Client: The target is the conjugal transfer protein TrbG from Prosthecochloris, possibly just one domain of it. The target sequence is MRQIMTALLLAAAMIVLPQRIPALSGEPGDSACAHRYHTGVQTMQYDYDQDVVFNVYTYPRGMTDVAFEPGERILQHVFAGRNENWTIREVSGTSGMNVQEHLFVSSSRHDCMASMIVVTDRRTYHLTLCGNADAWMDRVEWNYPLRSDDE
The binder is an 85-residue minibinder, mostly helical, and its starting sequence is SDEEKLEEAKKEIKEKFKELYEQGLSKEELIEKGKELVLEIFKKYGLDPVKVLIASGVDPKGQEKKEVDFFIQAGLNSLLNEFSQ

Backbone model:
Amino acid sequence: MRQIMTALLLAAAMIVLPQRIPALSGEPGDSACAHRYHTGVQTMQYDYDQDVVFNVYTYPRGMTDVAFEPGERILQHVFAGRNENWTIREVSGTSGMNVQEHLFVSSSRHDCMASMIVVTDRRTYHLTLCGNADAWMDRVEWNYPLRSDDE
Amino acid sequence: SDEEKLEEAKKEIKEKFKELYEQGLSKEELIEKGKELVLEIFKKYGLDPVKVLIASGVDPKGQEKKEVDFFIQAGLNSLLNEFSQ
């Protein structure tokens, strides 16, 4: 118990990070962005499992692309958070010949959490949305298990 | 204590990763070698990355390997940003 609380304070600085990443304020000196090493998209790729709640880490003034399976259609998303802390937008795009659905997610605060459930024509996704100043995902996507075997 | 070991490990990680950075490797090579470095140093100090992540208040929800890998990569990217300043 006590170890967990102490580690919470330390590990908000991550496994390897110094205590705090310089502000994600998006200063007009966007030169800080020009010096960032992850000029590409930082992607989390989970293995889909209906019994798993997936973490989605986002950050203020950034946007996390939660991308669903090509051809999968969002029927509804249900959000259990404070509206003033979150931006959530459904967006349809393409992946090759298929429509690909997205949820674009951002938080206005780095210390907020909320639950979201996304119901599609194929499955249900249980998500915990986390505003996090120390780490964030530019894109979240899933690998989907093969229906007929374990390999 | 585990907290003291973690702080020592983080210090050594930063020092050795800075040495890798100064070699002029590609970004892809830096991240790959950096991940290996982090895991090697955690092993040296007897630290389990999954336990450290959980103790930090992150609930991996059965995705321990993917969550650890993500946080290591995020940390290395942050160090690279710091070094490039």
Where does the binder sit, and how far can I trust the picture?

Consultant: Everything here, structures and outcomes alike, is computed; nothing has been measured, so real binding remains unknown. The modelled site on the target combines strand residues M44 to D47, F54, N55 and Y57 with loop residues such as Y37 to G40, V52, V53 and D134 to M137, and a helical patch at L8, L9 and A12. Much of it is greasy and aromatic, with polar groups at N55 and D47. The binder's fourth helix does most of the work. Its F70 lies against the target's M44, Y57, A135, W136 and M137, and its F71 against Y57 and A135. Just before that helix, the loop residues D59, K61 and Q63 meet the target around N55, V53, Y46 and F54. The starting design is our first reference.

Client: Consider K27→V + S56→A + E67→L. In the reference, K27 on helix 2 only brushes the target's T39, S56 on helix 3 grazes L8, and E67 on helix 4 hydrogen-bonds to Y46, N55 and Y57. Is this candidate predicted to raise, lower or preserve binding?

Consultant: It is predicted to lower it, so the reference stays. V27 now rests on the target's Y37 and T39, A56 on A11, and L67 on M44 and Y46. The binder also shifts, and K61 loses its contacts with V53 and N55. Leucine cannot replace glutamate's hydrogen bonds, which may contribute, but three changes came together and none can be blamed alone.

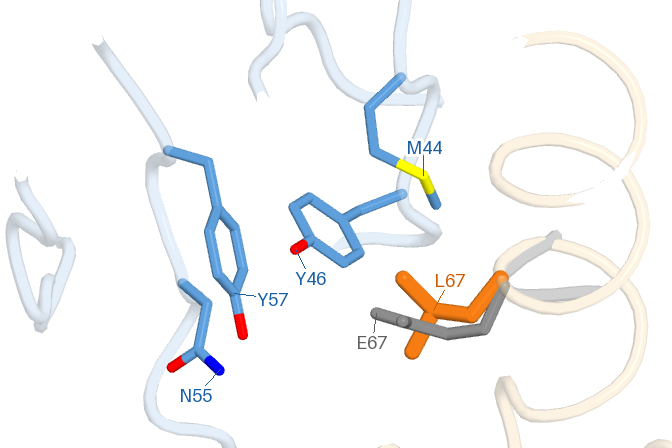
E67→L in close-up, with the old side chain gray, the new one orange and the target's M44, Y46, N55 and Y57 blue. In every panel, a dashed line is a polar contact in that particular model; the discussion ignores those that don't recur across predictions.

Client: Now K66→Q alone. K66, on helix 4, lies along the target's M44, Q45 and Y46 and hydrogen-bonds to the backbone of Q45. Does the candidate gain or lose predicted affinity?

Consultant: It loses affinity, by prediction, and the reference is unchanged. Q66 keeps only Y46 as a packing partner, though it gains a hydrogen bond to D47. A likely reason is that glutamine is shorter than lysine and covers less of the strand here.

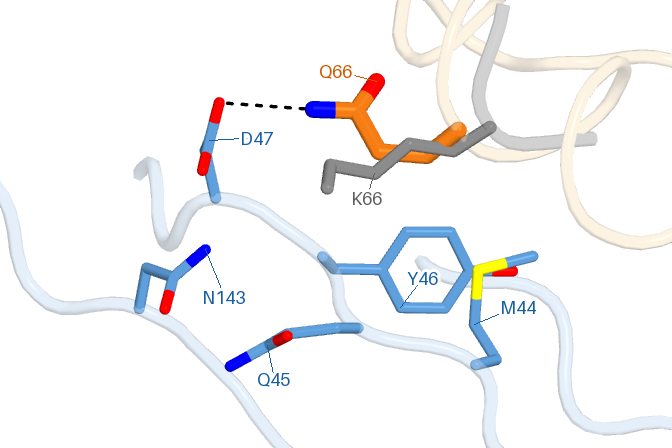
K66→Q in close-up, with the target's M44, Q45, Y46, D47 and N143.

Client: Assume S56→A + K66→Q were introduced. S56 still only grazes L8, and K66 has the contacts just described. Is binding predicted to drop?

Consultant: Yes, it is predicted to drop, and the reference stays. Q66 touches M44 and Y46 and bonds to D47, A56 meets A11, and K10 on helix 1 newly reaches M14. Those additions do not rescue the candidate. Glutamine also gives up lysine's positive charge near the acidic D47, which may matter, though the pair does not isolate it.

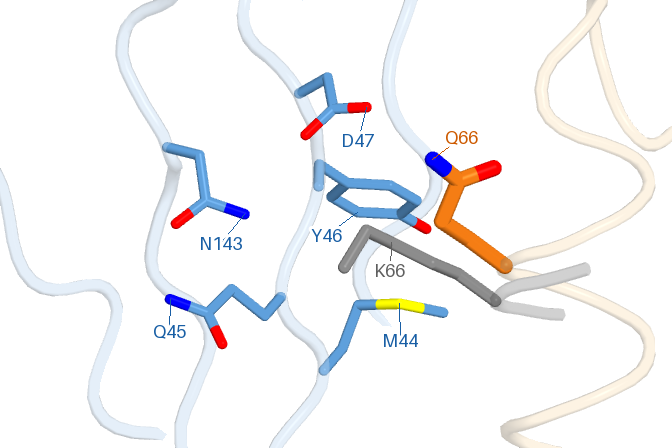
K66→Q in close-up, from the candidate that also carries S56→A, with the target's M44, Q45, Y46, D47 and N143.

Client: Next, S56→A + D59→N. S56 grazes L8, while D59, in the loop before helix 4, uses its backbone to hydrogen-bond to the target's N55. Is this pair predicted to help or hurt binding?

Consultant: It is predicted to help, and the candidate becomes the reference. N59 keeps the backbone bond to N55, and A56 has no lasting contact. The binder shifts: E67 now also packs against N55 and F70 reaches V41, while K61 loses V53 and N55, and N77 loses its bond to Q42. The contacts do not clearly explain the gain, and the two changes cannot be separated.

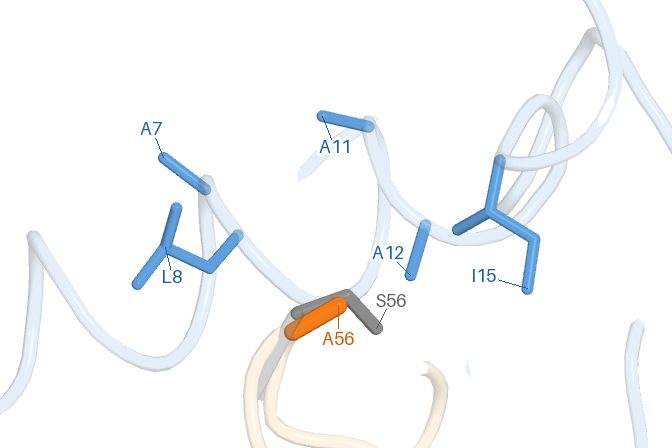
S56→A in close-up, with the target's A7, L8, A11, A12 and I15.

Client: From that reference, take K66→Q + E67→L + S78→A, all on helix 4. K66 touches M44, Q45 and Y46 and bonds to Q45's backbone; E67 bonds to Y46, N55 and Y57 and packs on N55; S78 grazes L17, Q19 and T39. What is the predicted consequence for binding?

Consultant: Enhanced binding, by prediction, so this is the new reference. Q66 rests on M44 and Y46, L67 on N55, and A78 on L17. Nearby, Q63 now bonds to N55 and to the backbones of V53 and N55, giving up the backbone of D47. Both K66→Q and E67→L appeared earlier in losing candidates, so their effect may depend on their neighbours. No single change earns the credit.

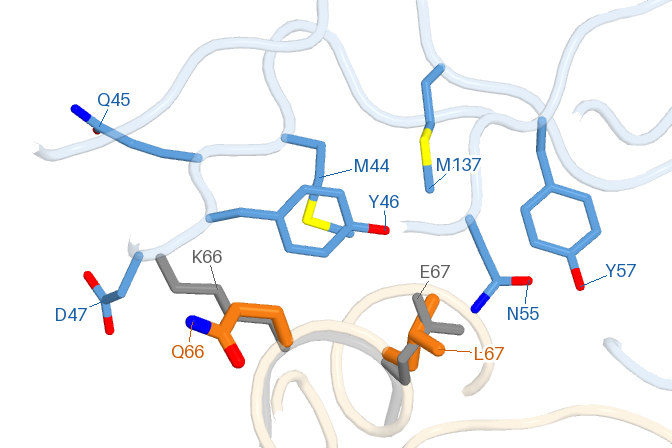
K66→Q and E67→L in close-up, with the target's M44, Q45, Y46, D47, N55, Y57 and M137.

Client: Consider V52→I + F71→L + L79→Q. V52 on helix 3 has no firm contact; on helix 4, F71 packs on the target's A12, Y57 and A135, and L79 on V16. Is binding predicted to rise, fall or hold?

Consultant: It is predicted to fall sharply, and the reference stays. L71 keeps only Y57, I52 just grazes L8, and Q79 moves to L17. Contacts from K27 to Y37, Q63 to F54 and Q66 to M44 also vanish, while F70 picks up T43. Losing an aromatic ring at 71 probably weakens a greasy contact, but the three changes are not separated.

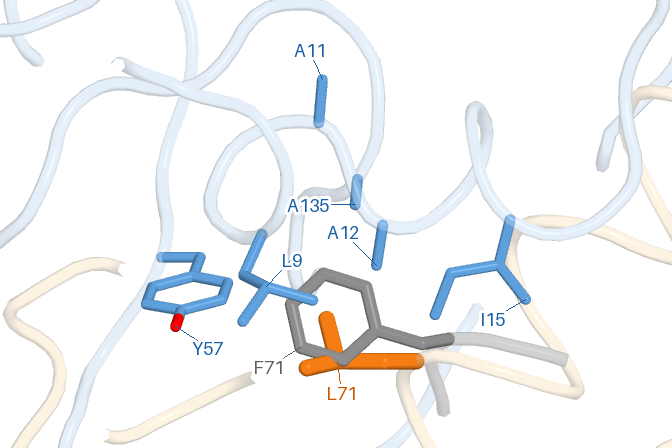
F71→L in close-up, with the target's L9, A11, A12, I15, Y57 and A135.

Client: Does E82→Q gain or lose predicted affinity? E82, near the end of helix 4, only grazes L17.

Consultant: Neither; predicted affinity is about the same, and the reference is kept. Q82 makes no lasting contact. F71 gains I15 while K10 loses it. Removing a charge probably matters little where the side chain scarcely meets the target.

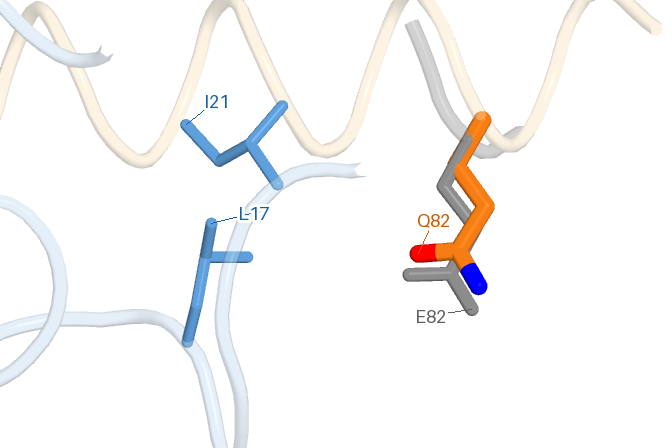
E82→Q in close-up, with the target's L17 and I21.

Client: Assume L67→T + F70→W + G75→V. L67 packs on N55; F70 packs on V41, M44, Y57, A135, W136 and M137; G75 grazes V16 and L17. Is predicted binding lower?

Consultant: Yes, far lower by prediction, and the reference stays. The model no longer places this binder reliably, so no new contacts can be read. Tryptophan is larger than phenylalanine and may not fit the same space, but the other two changes could equally be responsible.

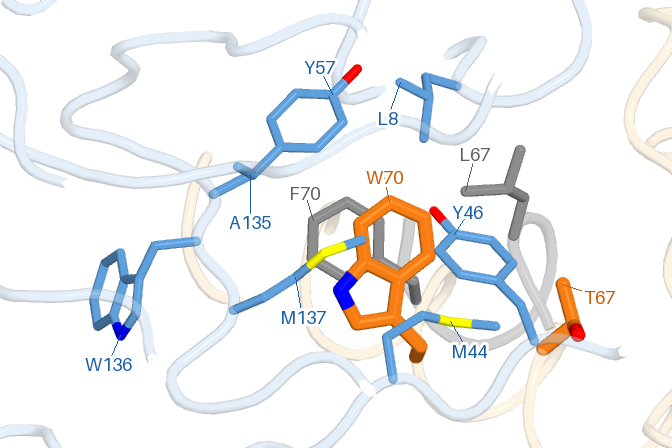
F70→W and L67→T in close-up, with the target's L8, M44, Y46, Y57, A135, W136 and M137.

Client: Does Q63→N + L67→E + F71→H help or hurt? Q63 packs on Y46 and F54 and bonds to N55 and to the backbones of V53 and N55. L67 packs on N55, and F71 on A12, Y57 and A135.

Consultant: It hurts, and badly, by prediction; the reference stays. E67 recovers bonds to Y46, N55 and Y57, and H71 bonds to Y57. N63 still packs on Y46 and F54 but loses its hydrogen bonds, perhaps because asparagine is shorter. New polar contacts evidently do not guarantee a better prediction, though the damage cannot be assigned to one change.

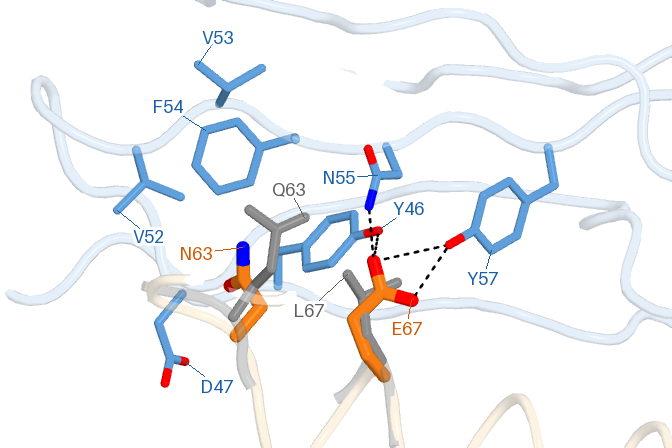
Q63→N and L67→E in close-up, with the target's Y46, D47, V52, V53, F54, N55 and Y57.

Client: Summarise the predicted consequence of K14→R + F42→L. K14 is on helix 1 and F42 on helix 2, and neither has a firm contact with the target.

Consultant: Essentially unaltered binding, by prediction, and the reference stays. R14 still makes no lasting contact, L42 just brushes I15, and I72 now packs on I15. Both swaps keep the broad character of the side chain, positive at 14 and greasy at 42, away from the main contacts.

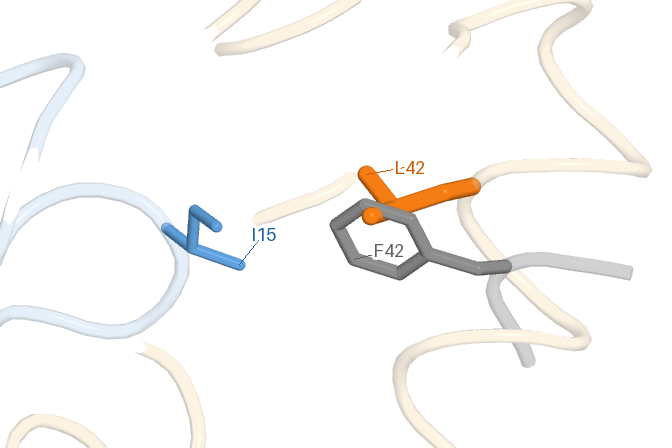
F42→L in close-up, with the target's I15.

Client: Consider N77→G on its own. N77, on helix 4, bonds to the backbone of the target's H38 and packs on H38 and T39. Is binding predicted to go up, down or neither?

Consultant: It is predicted to go up, and this candidate becomes the reference. G77 only skims Y37, H38 and T39, yet neighbouring A74 now packs on T39. Removing the side chain may relieve crowding there. The change stands alone, so the predicted gain belongs to it, even though a hydrogen bond is lost.

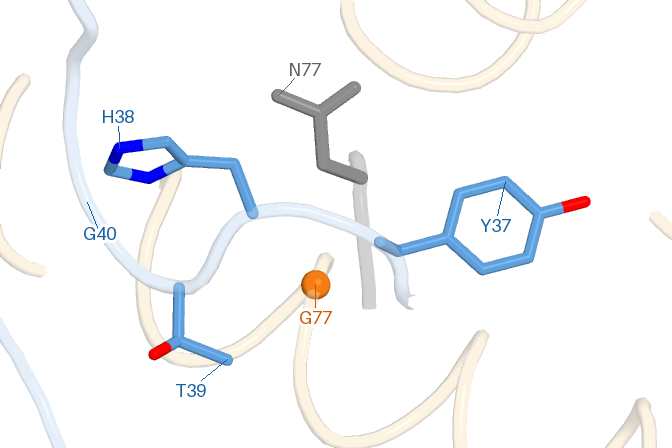
N77→G in close-up, with the target's Y37, H38, T39 and G40.

Client: Now L67→Q + A74→Q. L67 packs on N55, and A74 on T39 and A135. Is affinity predicted to be gained or lost?

Consultant: It is lost, by a wide margin in the prediction, and the reference stays. The binder's placement becomes too uncertain to read contacts from. Glutamine is much bulkier than alanine and may not fit at 74, but the change at 67 is entangled with it.

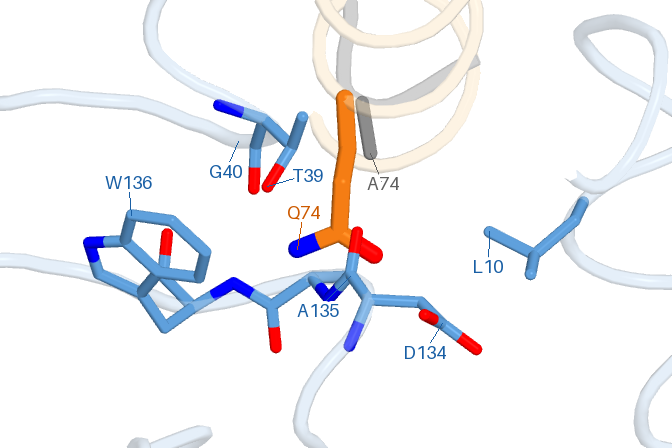
A74→Q, the variant laid onto the earlier design's pose, with the target's L10, T39, G40, D134, A135 and W136.

Client: Assume E82→L were introduced. E82 has no firm contact in the present reference. Is binding predicted to drop?

Consultant: No, it is predicted to stay about level, and the reference is kept. L82 finds no lasting contact either, although the binder shifts somewhat. As with glutamine, the side chain here appears to matter little.

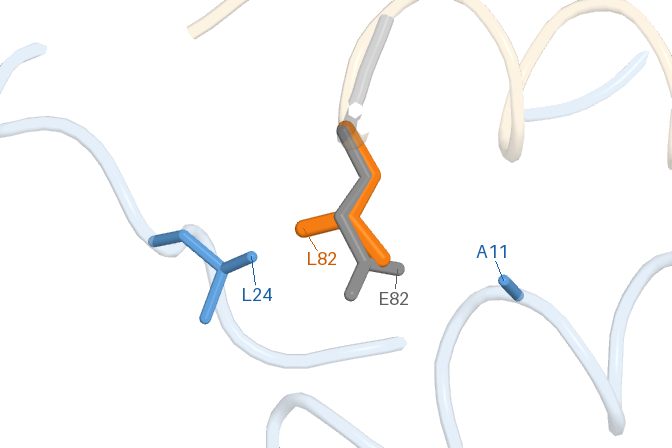
E82→L, the old binder laid onto the new pose, with the target's A11 and L24.

Client: Does A74→P + L76→R help or hurt? A74 packs on T39 and A135, while L76 has no firm contact.

Consultant: It is predicted to hurt severely, so the reference stays. Again the model cannot settle on a placement, leaving no trustworthy contacts. Proline tends to disrupt a helix, a plausible cause at 74, but this pair alone does not exclude the arginine.

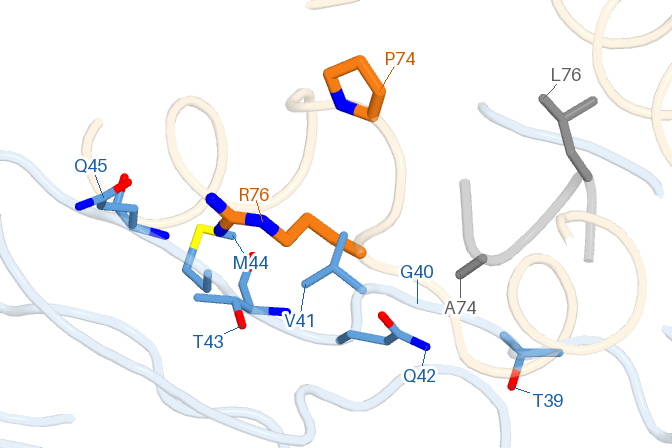
A74→P and L76→R, the variant laid onto the earlier design's pose, with the target's T39, G40, V41, Q42, T43, M44 and Q45.

Client: What is the predicted consequence of L76→I, at that same contact-free position?

Consultant: Binding is predicted to be practically unaltered, and the reference stays. I76 brushes V16 and the binder shifts a little. Leucine and isoleucine are similar in size and greasiness, which fits the result.

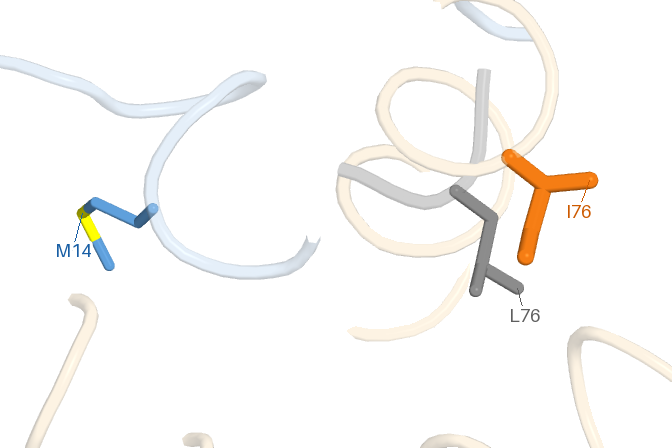
L76→I in close-up, with the target's M14.

Client: Consider V52→A + A56→M, both on helix 3. V52 grazes A12, and A56 grazes L8 and L9. Is binding predicted to be raised, lowered or preserved?

Consultant: It is predicted to be preserved, more or less, and the reference stays. A52 makes no lasting contact, M56 packs on L9, and F71 loses A135 as the binder shifts. Longer, greasy methionine reaches the helical patch, but perhaps only offsets what is lost elsewhere.

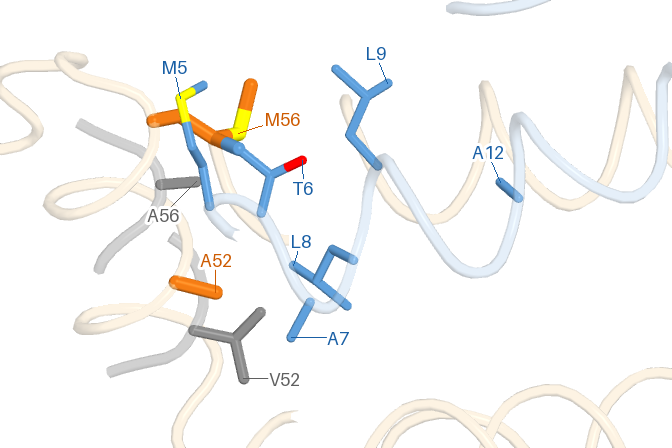
A56→M and V52→A in close-up, with the target's M5, T6, A7, L8, L9 and A12.

Client: And L76→R by itself, where L76 has no firm contact? Does it gain or lose predicted affinity?

Consultant: It loses affinity, by prediction, and the reference stays. R76 only brushes V16, and the binder shifts. A positive charge probably gains little beside a greasy residue. The drop is smaller than when A74→P came along, which suggests that the proline adds harm of its own.

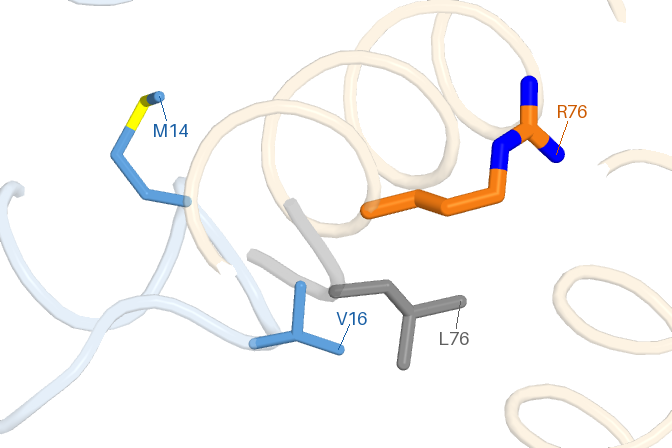
L76→R in close-up, with the target's M14 and V16.

Client: Assume L79→I + S84→A, both on helix 4. L79 has no firm contact, and S84 grazes Y37. Is predicted binding lower?

Consultant: No, it is predicted to stay about level, and the reference is kept. I79 packs on V16 and A84 on R36, while the binder shifts. These peripheral contacts seem to add little.

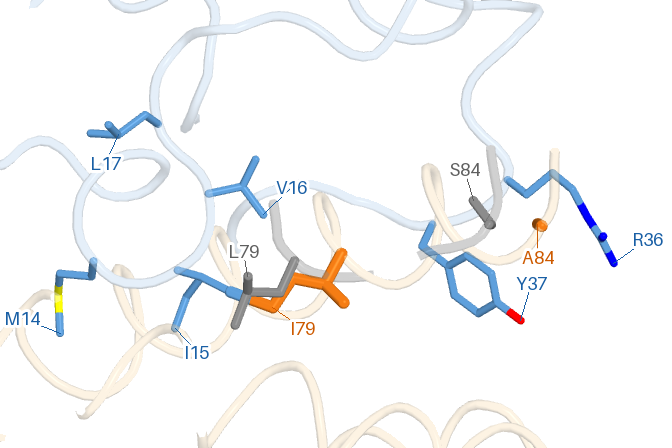
L79→I and S84→A in close-up, with the target's M14, I15, V16, L17, R36 and Y37.

Client: Which design is the overall best, then?

Consultant: The reference set by N77→G. It carries S56→A, D59→N, K66→Q, E67→L, N77→G and S78→A, and is predicted to be far better than the start, with a confidently modelled interface. Its sequence is SDEEKLEEAKKEIKEKFKELYEQGLSKEELIEKGKELVLEIFKKYGLDPVKVLIAAGVNPKGQEKQLVDFFIQAGLGALLNEFSQ

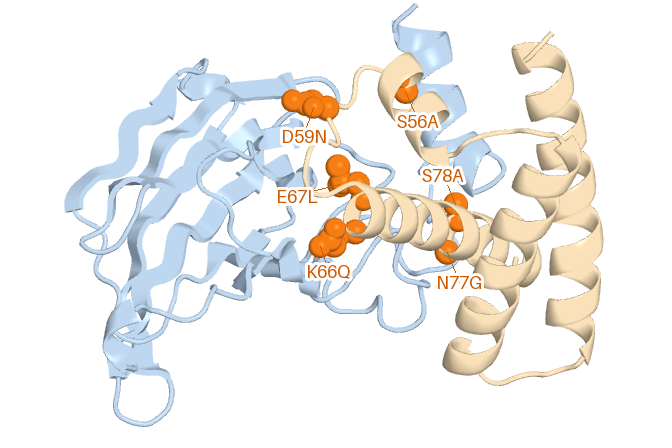
The whole final complex, with the target pale blue, the binder pale orange and the side chains that differ from the start as orange spheres.

Client: What does this target want from a binder?

Consultant: The predictions favor a greasy, aromatic centre on helix 4. F70 covers G40, V41, M44, Y57, A135, W136 and M137, and F71 covers Y57 and A135. Tryptophan at 70, and leucine or histidine at 71, appeared only in candidates that fell sharply, always with other changes, so keeping both phenylalanines is the cautious reading.

Beside them, position 63 suits a glutamine that can both pack on Y46 and F54 and hydrogen-bond around N55 and V53. Position 59 meets N55 through its backbone, so its side chain may matter less directly. Leucine at 67 and glutamine at 66 are favored together, alongside A78; glutamine at 66 beside the original E67 did worse, so treat these positions as a set.

Where helix 4 nears T39, small residues are favored. Glycine at 77 has the clearest support, having been tried alone. Alanine at 74 packs on T39 and A135, and both glutamine and proline there came with severe predicted losses, though never alone. At 76, keep leucine or isoleucine and avoid arginine. Position 82 tolerates varied side chains, so it offers little leverage. Above all, do not count hydrogen bonds as progress in themselves: here, the predictions favor fit around the greasy centre over polar contacts added at its expense.